User: The target is a SUF system NifU family Fe-S cluster assembly protein from a Chloroflexota bacterium: MDNLYRDFILEHYRTPHNKGHLDPHDLEFADSNPTCGDEMSMTIQLDESREHIADVAFDGRGCAISQASASILTDDLRGKSLDAIKAMDPKELLDELGVPIGPARLKCALLSYKVLQGAVRGSEVAWPKEAEAVAGA

The starting antibody Fv is: VH: QVQLQESGPGLVKPSETLSLTCTVSGYPINNFFDVNWIRQPFGKGLEWMGYIYYAPGAEFNPSLKNRVTISRDTSKNQFSLKLSSVTAADTAVYYCARLHSSPEEHYWGQGTTVTVSS VL: DIQMTQSPSSLSASVGDRVTITCRASQDISYDLNWYQQKPGKAPKLLIYYADLLYSGVPSRFSGSGSGTDYTFTISSLQPEDIATYFCQQDYSYPWTFGGGTKLEIK

Structure prediction before any mutation:
Amino acid sequence: MDNLYRDFILEHYRTPHNKGHLDPHDLEFADSNPTCGDEMSMTIQLDESREHIADVAFDGRGCAISQASASILTDDLRGKSLDAIKAMDPKELLDELGVPIGPARLKCALLSYKVLQGAVRGSEVAWPKEAEAVAGA
Amino acid sequence: QVQLQESGPGLVKPSETLSLTCTVSGYPINNFFDVNWIRQPFGKGLEWMGYIYYAPGAEFNPSLKNRVTISRDTSKNQFSLKLSSVTAADTAVYYCARLHSSPEEHYWGQGTTVTVSS
Amino acid sequence: DIQMTQSPSSLSASVGDRVTITCRASQDISYDLNWYQQKPGKAPKLLIYYADLLYSGVPSRFSGSGSGTDYTFTISSLQPEDIATYFCQQDYSYPWTFGGGTKLEIK
Repeated sequence: MDNLYRDFILEHYRTPHNKGHLDPHDLEFADSNPTCGDEMSMTIQLDESREHIADVAFDGRGCAISQASASILTDDLRGKSLDAIKAMDPKELLDELGVPIGPARLKCALLSYKVLQGAVRGSEVAWPKEAEAVAGA
Repeated sequence: QVQLQESGPGLVKPSETLSLTCTVSGYPINNFFDVNWIRQPFGKGLEWMGYIYYAPGAEFNPSLKNRVTISRDTSKNQFSLKLSSVTAADTAVYYCARLHSSPEEHYWGQGTTVTVSS
Repeated sequence: DIQMTQSPSSLSASVGDRVTITCRASQDISYDLNWYQQKPGKAPKLLIYYADLLYSGVPSRFSGSGSGTDYTFTISSLQPEDIATYFCQQDYSYPWTFGGGTKLEIK
């Protein structure tokens, strides 16, 4: 069981989906996880209505978890409305990784979500509470 | 080419404060650079002392019971470690390190030996 | 705190031998396990991260495996330059903790 989920993470880490930069783009945001020095940006093209994502790319550098998380997340975005993205539950991204994410790695796993929310909302957002649910839990 | 180098007094008296500096060359520390302090007592294993983020925030080993302060000075491109109320048990080699797990971001200083003796 | 129990504490082997070192965590650490090599008078060097990923420039004779609480480090064919002490370290939760080390010698 764990081997299949780990192989999925490693596949997305070694051959990331949607890595790059969209030019032109409608939305853009960049952020970092200072805990381990991960950096990430996203560029988004919207459809004609400007209500749905037409295309997305991410770029940056970081640990295996942060890169795989971005690859997995960005695979699911095309066609979604901006309102659906604003309402997205960060636990769903954690669940898609399929392995337990330790307290020291939660920000690695959720940096992509934070960057996406920043891009859609037009400004930096706080870390989701799931990234700070920690030690002793 | 990123390099870390520890410096400070090699001898510290009991009950005093141990003070070390980690100088970073080849990369500005205000550009997403973090540091860990790790020590190794003679004949023993490695002990993680704490971690300071580029952005506000730090984590410290609770076994050191608030004796540890880690700070940074971006104008000097340096991190600092202070360990208060030292005893002979604090005699060790002290390292600063960036423990990033990406393929190219893992760096250790050469280490500096600190002896706590009267 | 997550305790890391490393075994054996010392090991002698011949050049060309397969060497295996184990590390057990006091709880599931979900592949957040690194392996270091430390030569006398030198800082540790990262060899393996995320349980089995080779750090840049590390020879392929070094490998890692494991899951959950139990992790293994292997040198497939021991070389003279591999004489060192080896440590595991978890980065699943703070404080980050190290195994007690395995001192590897050539017979």

Where do they meet?

Expert: Numbering runs sequentially along each chain. The heavy chain covers the target's Pro34–Cys36 loop and the strand residues Glu39 and Arg61. The light chain meets the target helix bearing Arg6, Leu10 and Tyr13, and the target's Pro100–Arg105 stretch. Every structure and outcome here is a computational prediction, not a laboratory measurement.

User: What happens with heavy-chain Asp34→Val and Ser101→Phe?

Expert: Asp34 grazes target Pro34 through Gly37, and Ser101 grazes target Cys63 and Arg105. Predicted affinity rises, and this mutant becomes the baseline. Val34 rests against target Pro34, while Phe101 stays marginal. Trading a charge for a nonpolar contact may help, though neither swap is isolated.

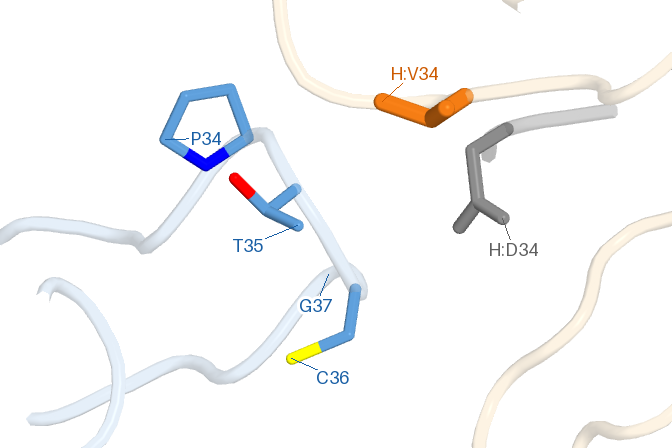
Heavy-chain Asp34→Val by target Pro34 through Gly37, with the old side chain gray, the new orange and target residues blue. Each close-up shows one of several predicted models, with close polar atoms joined by dashes; the text counts only contacts that most of the models share.

User: And heavy-chain Pro103→Leu with light-chain Tyr94→Glu?

Expert: Pro103 brushes target Tyr13, and Tyr94 lies against target Ala104. The mutant is far inferior by the score. No reliable arrangement emerges, so contacts cannot explain why.

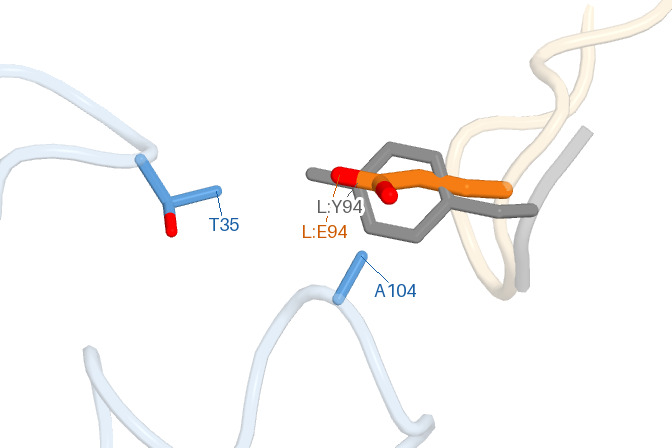
Light-chain Tyr94→Glu by target Thr35 and Ala104.

User: Heavy-chain Val34→Lys with light-chain Tyr31→Phe and Tyr92→Trp?

Expert: Val34 contacts target Pro34. Tyr31 hydrogen-bonds to target Asn3 and touches target Arg6. Tyr92 covers target Gly102 and Pro103, sharing a backbone hydrogen bond with target Ala104. Predicted affinity falls sharply. The modelled complex is too uncertain to single out a cause.

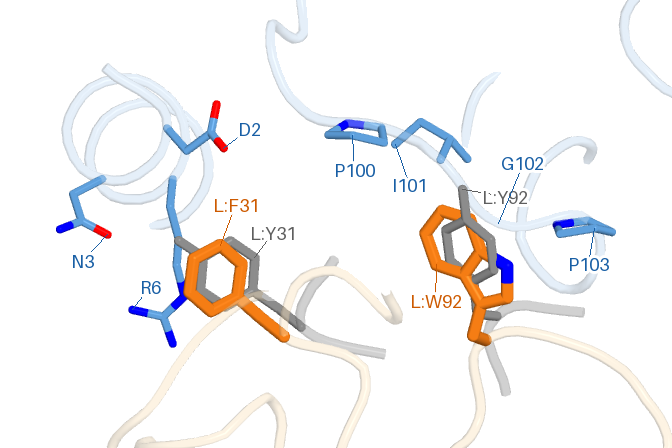
Light-chain Tyr92→Trp and Tyr31→Phe by target Asn3, Arg6, Gly102 and Pro103.

User: What about heavy-chain Ser102→Arg alone?

Expert: Ser102 skims target Gly62 and Cys63. The swap is predicted to destabilize the complex greatly. Arg102 presses against target Arg61 and Gly62, while heavy-chain Glu105 loses packing with that arginine and light-chain Tyr50 leaves target Ala64 and Ile65. Charge repulsion and crowding are likely causes.

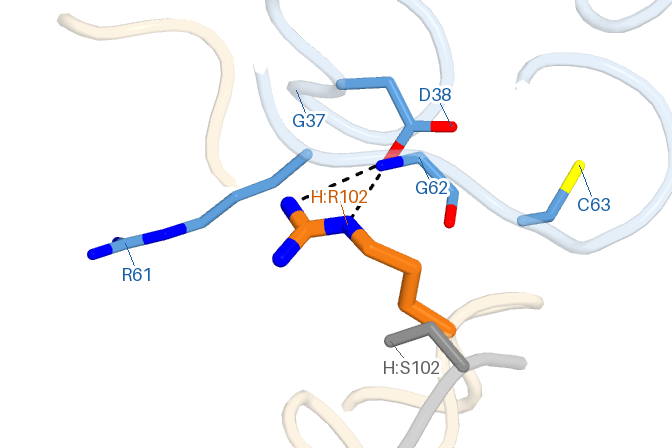
Heavy-chain Ser102→Arg by target Arg61, Gly62 and Cys63.

User: And light-chain Tyr49→Trp?

Expert: This framework tyrosine hydrogen-bonds to target Tyr13. Predicted affinity falls. Trp49 contacts target Tyr13 and Ala64 without that bond, and light-chain Tyr50 again leaves target Ala64 and Ile65. The larger ring probably displaces its neighbour.

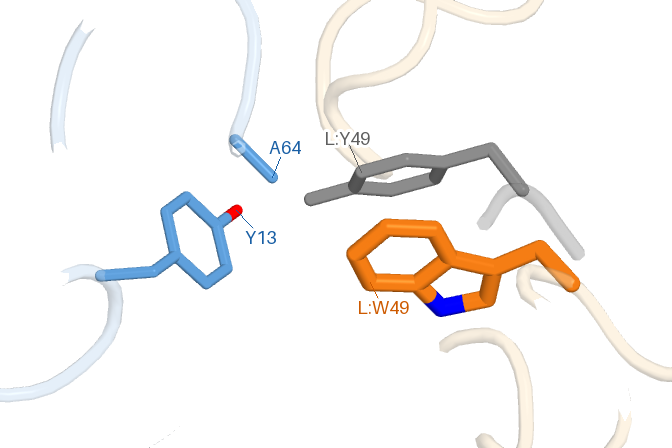
Light-chain Tyr49→Trp by target Tyr13 and Ala64.

User: Heavy-chain Tyr27→Phe, Arg98→Met and His100→Glu?

Expert: Tyr27 and Arg98 lightly touch target Glu39 and Gly37, respectively. His100 hydrogen-bonds to the target's Asp38 and Cys36 backbone. By the score, the mutant is far inferior. Its placement is uncertain, so repulsion between Glu100 and target Asp38 is only a guess.

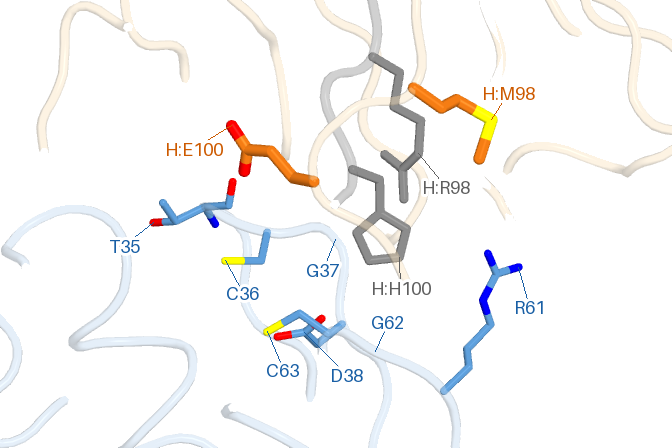
Heavy-chain His100→Glu and Arg98→Met by target Cys36, Asp38 and Arg61.

User: Light-chain Tyr31→Phe with Tyr92→Met?

Expert: Tyr31 meets target Asn3 and Arg6, and Tyr92 meets target Gly102 through Ala104. Predicted affinity falls steeply. Phe31 touches target Asp2 and Arg6 but lacks the hydroxyl to bond with Asn3. Met92 keeps the backbone bond but loses target Pro103. Either loss could matter.

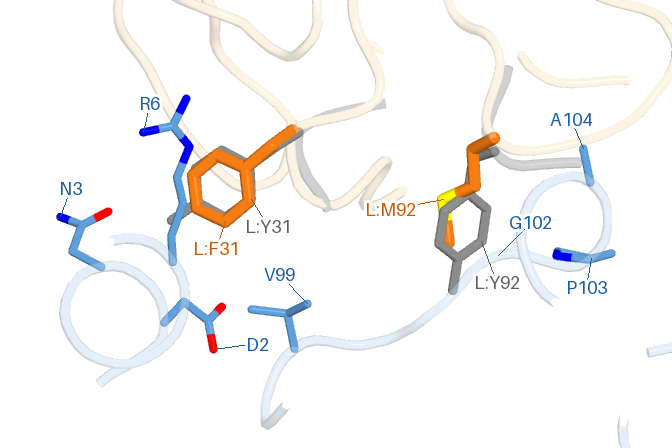
Light-chain Tyr92→Met and Tyr31→Phe by target Asn3, Arg6, Pro103 and Ala104.

User: How about heavy-chain Asn31→Asp, Val34→Asn and Pro56→Gly?

Expert: Only Val34 has a consistent partner, target Pro34. Predicted affinity is about level, so the baseline stays. Asn34 hydrogen-bonds to the target's Thr35 backbone, while Asp31 sits near the like charge of target Glu39. The effects may cancel.

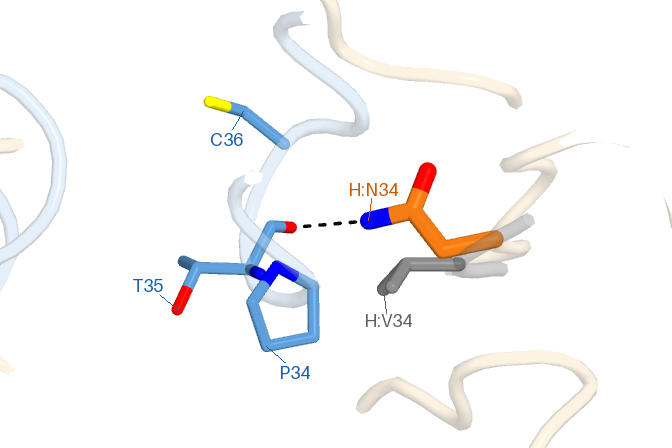
Heavy-chain Val34→Asn by target Pro34, Thr35 and Cys36.

User: Heavy-chain Phe32→Tyr?

Expert: Phe32 leans on target Ser32. The mutant is comparable by the score and is not kept. Tyr32 makes the same contact, so its hydroxyl apparently adds little.

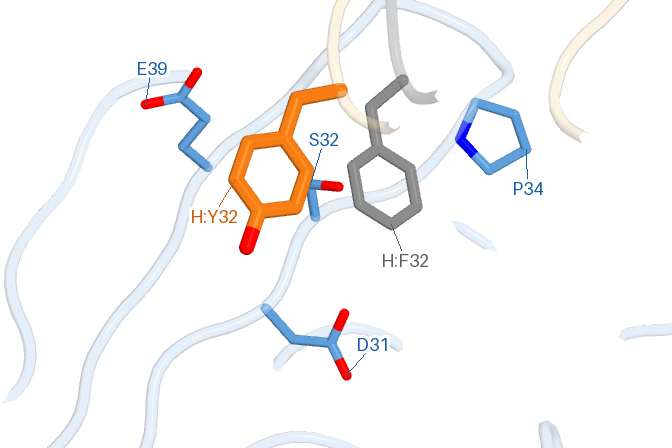
Heavy-chain Phe32→Tyr by target Ser32 and Glu39.

User: Heavy-chain Arg98→Asn with light-chain Tyr50→Met and Ser93→Trp?

Expert: Arg98 grazes target Gly37, Tyr50 nestles among target Arg6, Leu10, Ala64 and Ile65, and Ser93 touches target Pro103. These swaps are predicted to destabilize the complex. The antibody shifts, Asn98 has no lasting partner, and Trp93 covers target Pro103 and Ala104. Met50 retains only a backbone bond to target Arg6, so lost ring packing plausibly contributes.

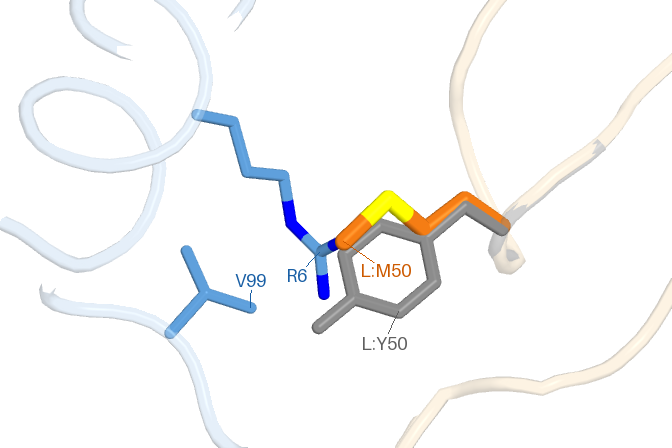
Light-chain Tyr50→Met by target Arg6 and Val99, with the old binder overlaid on the new pose.

User: What about light-chain Trp96→Phe?

Expert: Trp96, in CDR-L3, just reaches target Ala104. The mutant is superior by the score and becomes the baseline. Phe96 only skims target Ala104 and Arg105, so contacts don't explain the gain. A smaller ring may let its neighbours settle.

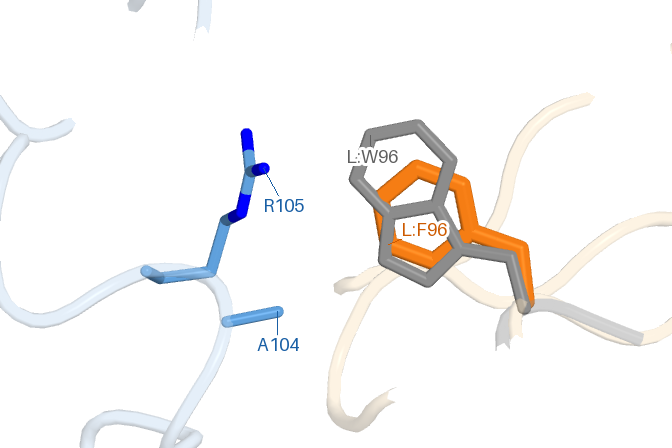
Light-chain Trp96→Phe by target Ala104 and Arg105.

User: Heavy-chain Phe32→Thr with light-chain Ala51→Asp and Asp52→Ser?

Expert: Phe32 contacts target Ser32. Ala51 brushes target Arg6, with which Asp52 forms a salt bridge. Predicted affinity rises, and all three swaps carry forward. Thr32 touches target Gly37 and hydrogen-bonds to target Glu39. Asp51 takes over the salt bridge, leaving Ser52 peripheral. The new bond or the relocated charge could be responsible.

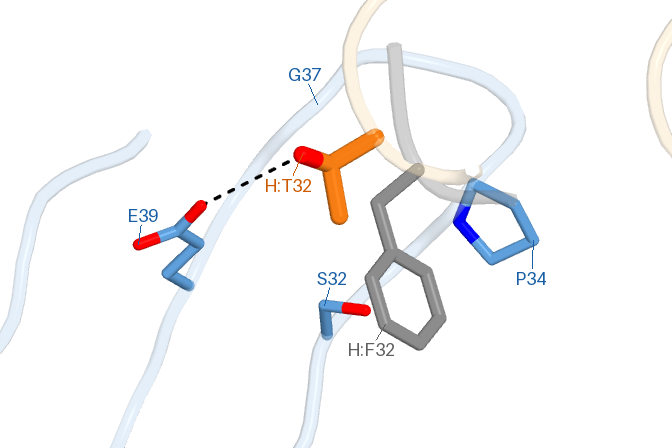
Heavy-chain Phe32→Thr by target Ser32, Gly37 and Glu39.

User: Heavy-chain Tyr51→Thr and Arg98→Tyr with light-chain Tyr92→Phe?

Expert: Tyr51 touches target Thr35, Arg98 sits near the like charge of target Arg61, and Tyr92 meets target Gly102 through Ala104. Predicted affinity hardly moves, and the baseline stands. Thr51 loses contact, Tyr98 bonds to the target's Cys36 backbone, and Phe92 keeps the old contacts while adding target Ile101. Gains may offset the loss.

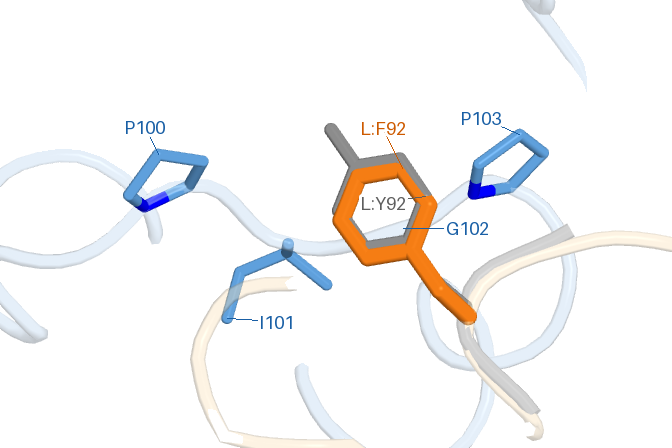
Light-chain Tyr92→Phe by target Ile101, Gly102 and Pro103.

User: Heavy-chain Thr32→Pro with light-chain Ser30→Gln and Tyr31→Thr?

Expert: All three form hydrogen bonds: Thr32 to target Glu39, Ser30 to the target's Pro100 backbone, and Tyr31 to the target's Asp2 and Asn3 backbones. The swaps are predicted to destabilize the complex severely. Each replacement keeps some packing, but all those bonds vanish, which probably accounts for the drop.

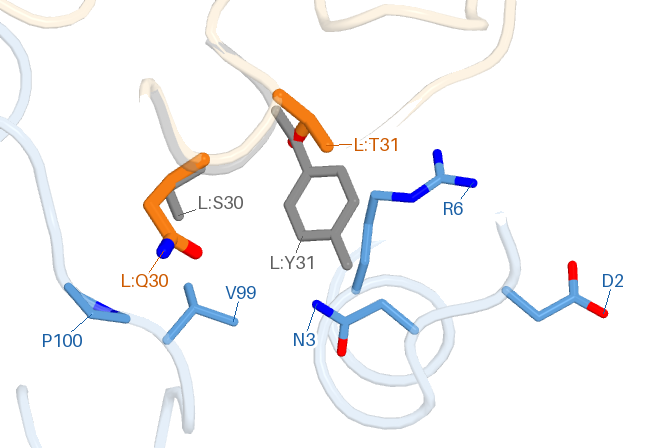
Light-chain Tyr31→Thr and Ser30→Gln by target Asp2, Asn3, Arg6 and Pro100.

User: Heavy-chain Tyr53→Ser and His100→Ser with light-chain Ser93→Asp?

Expert: Tyr53 covers target Pro34 and Thr35, His100 bonds to target Asp38, and Ser93 touches target Pro103. This mutant is superior by the score and replaces the baseline. Ser53 hydrogen-bonds to the target's Pro34 backbone, Ser100 lacks a regular partner, and Asp93 stays on target Pro103. Heavy-chain Thr32 and Tyr54 gain bonds to target Arg61 and Ser32, respectively. Smaller side chains may allow a closer fit, though no swap is isolated.

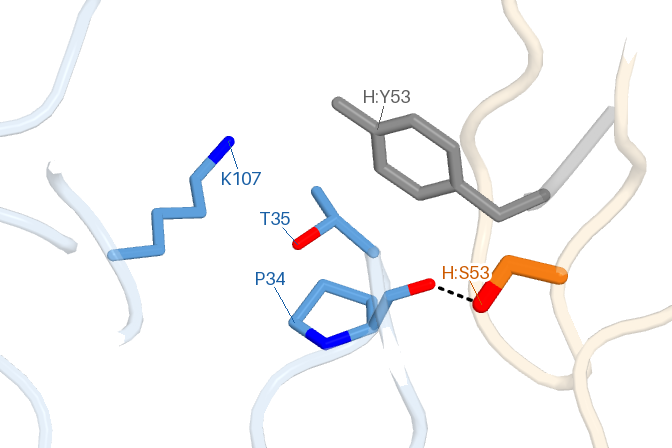
Heavy-chain Tyr53→Ser by target Pro34 and Thr35.

User: Heavy-chain Pro103→Tyr with light-chain Ser30→Thr?

Expert: Pro103 rests on target Tyr13, and Ser30 bonds to the target's Pro100 backbone. Predicted affinity is essentially unchanged, so neither is kept. Tyr103 only grazes target Tyr13, Thr30 preserves the bond, and heavy-chain Ser100 gains one to target Asp38, perhaps balancing the lost packing.

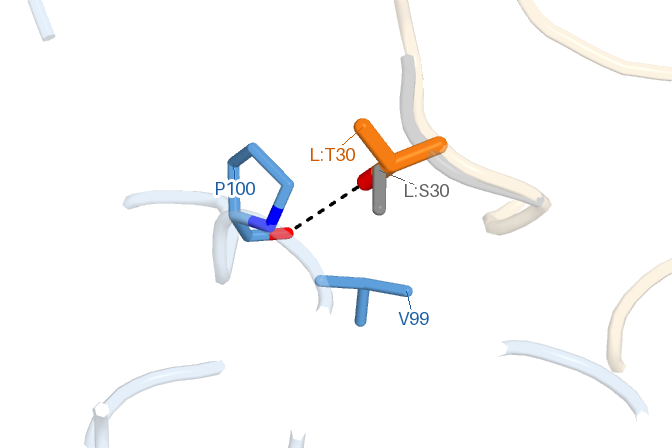
Light-chain Ser30→Thr by target Val99 and Pro100.

User: Which design is best overall?

Expert: The current baseline, with heavy-chain Phe32→Thr, Asp34→Val, Tyr53→Ser, His100→Ser and Ser101→Phe, plus light-chain Ala51→Asp, Asp52→Ser, Ser93→Asp and Trp96→Phe. It is far superior to the start by the score, and its interface is confidently predicted.

Its sequence is: VH: QVQLQESGPGLVKPSETLSLTCTVSGYPINNTFVVNWIRQPFGKGLEWMGYISYAPGAEFNPSLKNRVTISRDTSKNQFSLKLSSVTAADTAVYYCARLSFSPEEHYWGQGTTVTVSS VL: DIQMTQSPSSLSASVGDRVTITCRASQDISYDLNWYQQKPGKAPKLLIYYDSLLYSGVPSRFSGSGSGTDYTFTISSLQPEDIATYFCQQDYDYPFTFGGGTKLEIK

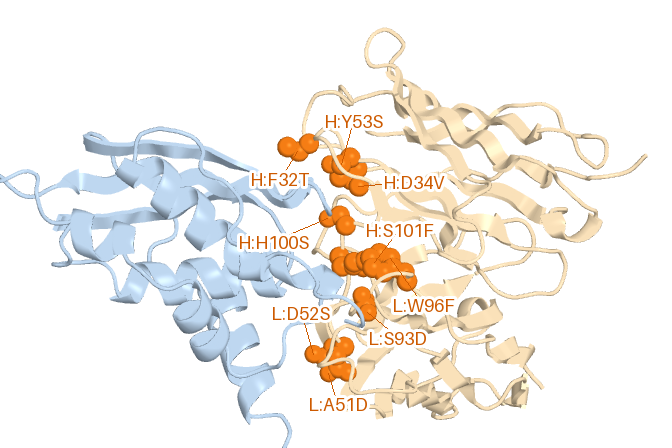
The whole final complex, with the target pale blue, the binder pale orange and side chains that differ from the start as orange spheres.

User: What does this target want from a binder?

Expert: On the light chain, the predictions favor acids facing the target's arginines: Asp51 at target Arg6 and Asp91 at target Arg105. They favor rings at light-chain 50, against target Leu10, Ala64 and Ile65, and at light-chain 92, over target Gly102 and Pro103. Light-chain 30, 31 and 49 appear to need hydroxyls for hydrogen bonding, and phenylalanine suits light-chain 96 better than tryptophan.

Around the target's Pro34–Glu39 stretch, they favor compact heavy-chain residues: Thr32 and Ser53 for hydrogen bonds, and Val34 for packing. Most of these preferences come from grouped swaps, so individual credit is tentative.

The predictions disfavor a bulky positive residue at heavy-chain 102 beside target Arg61, tryptophan at light-chain 49, and combinations that remove light-chain Tyr31, Tyr50 or Tyr94.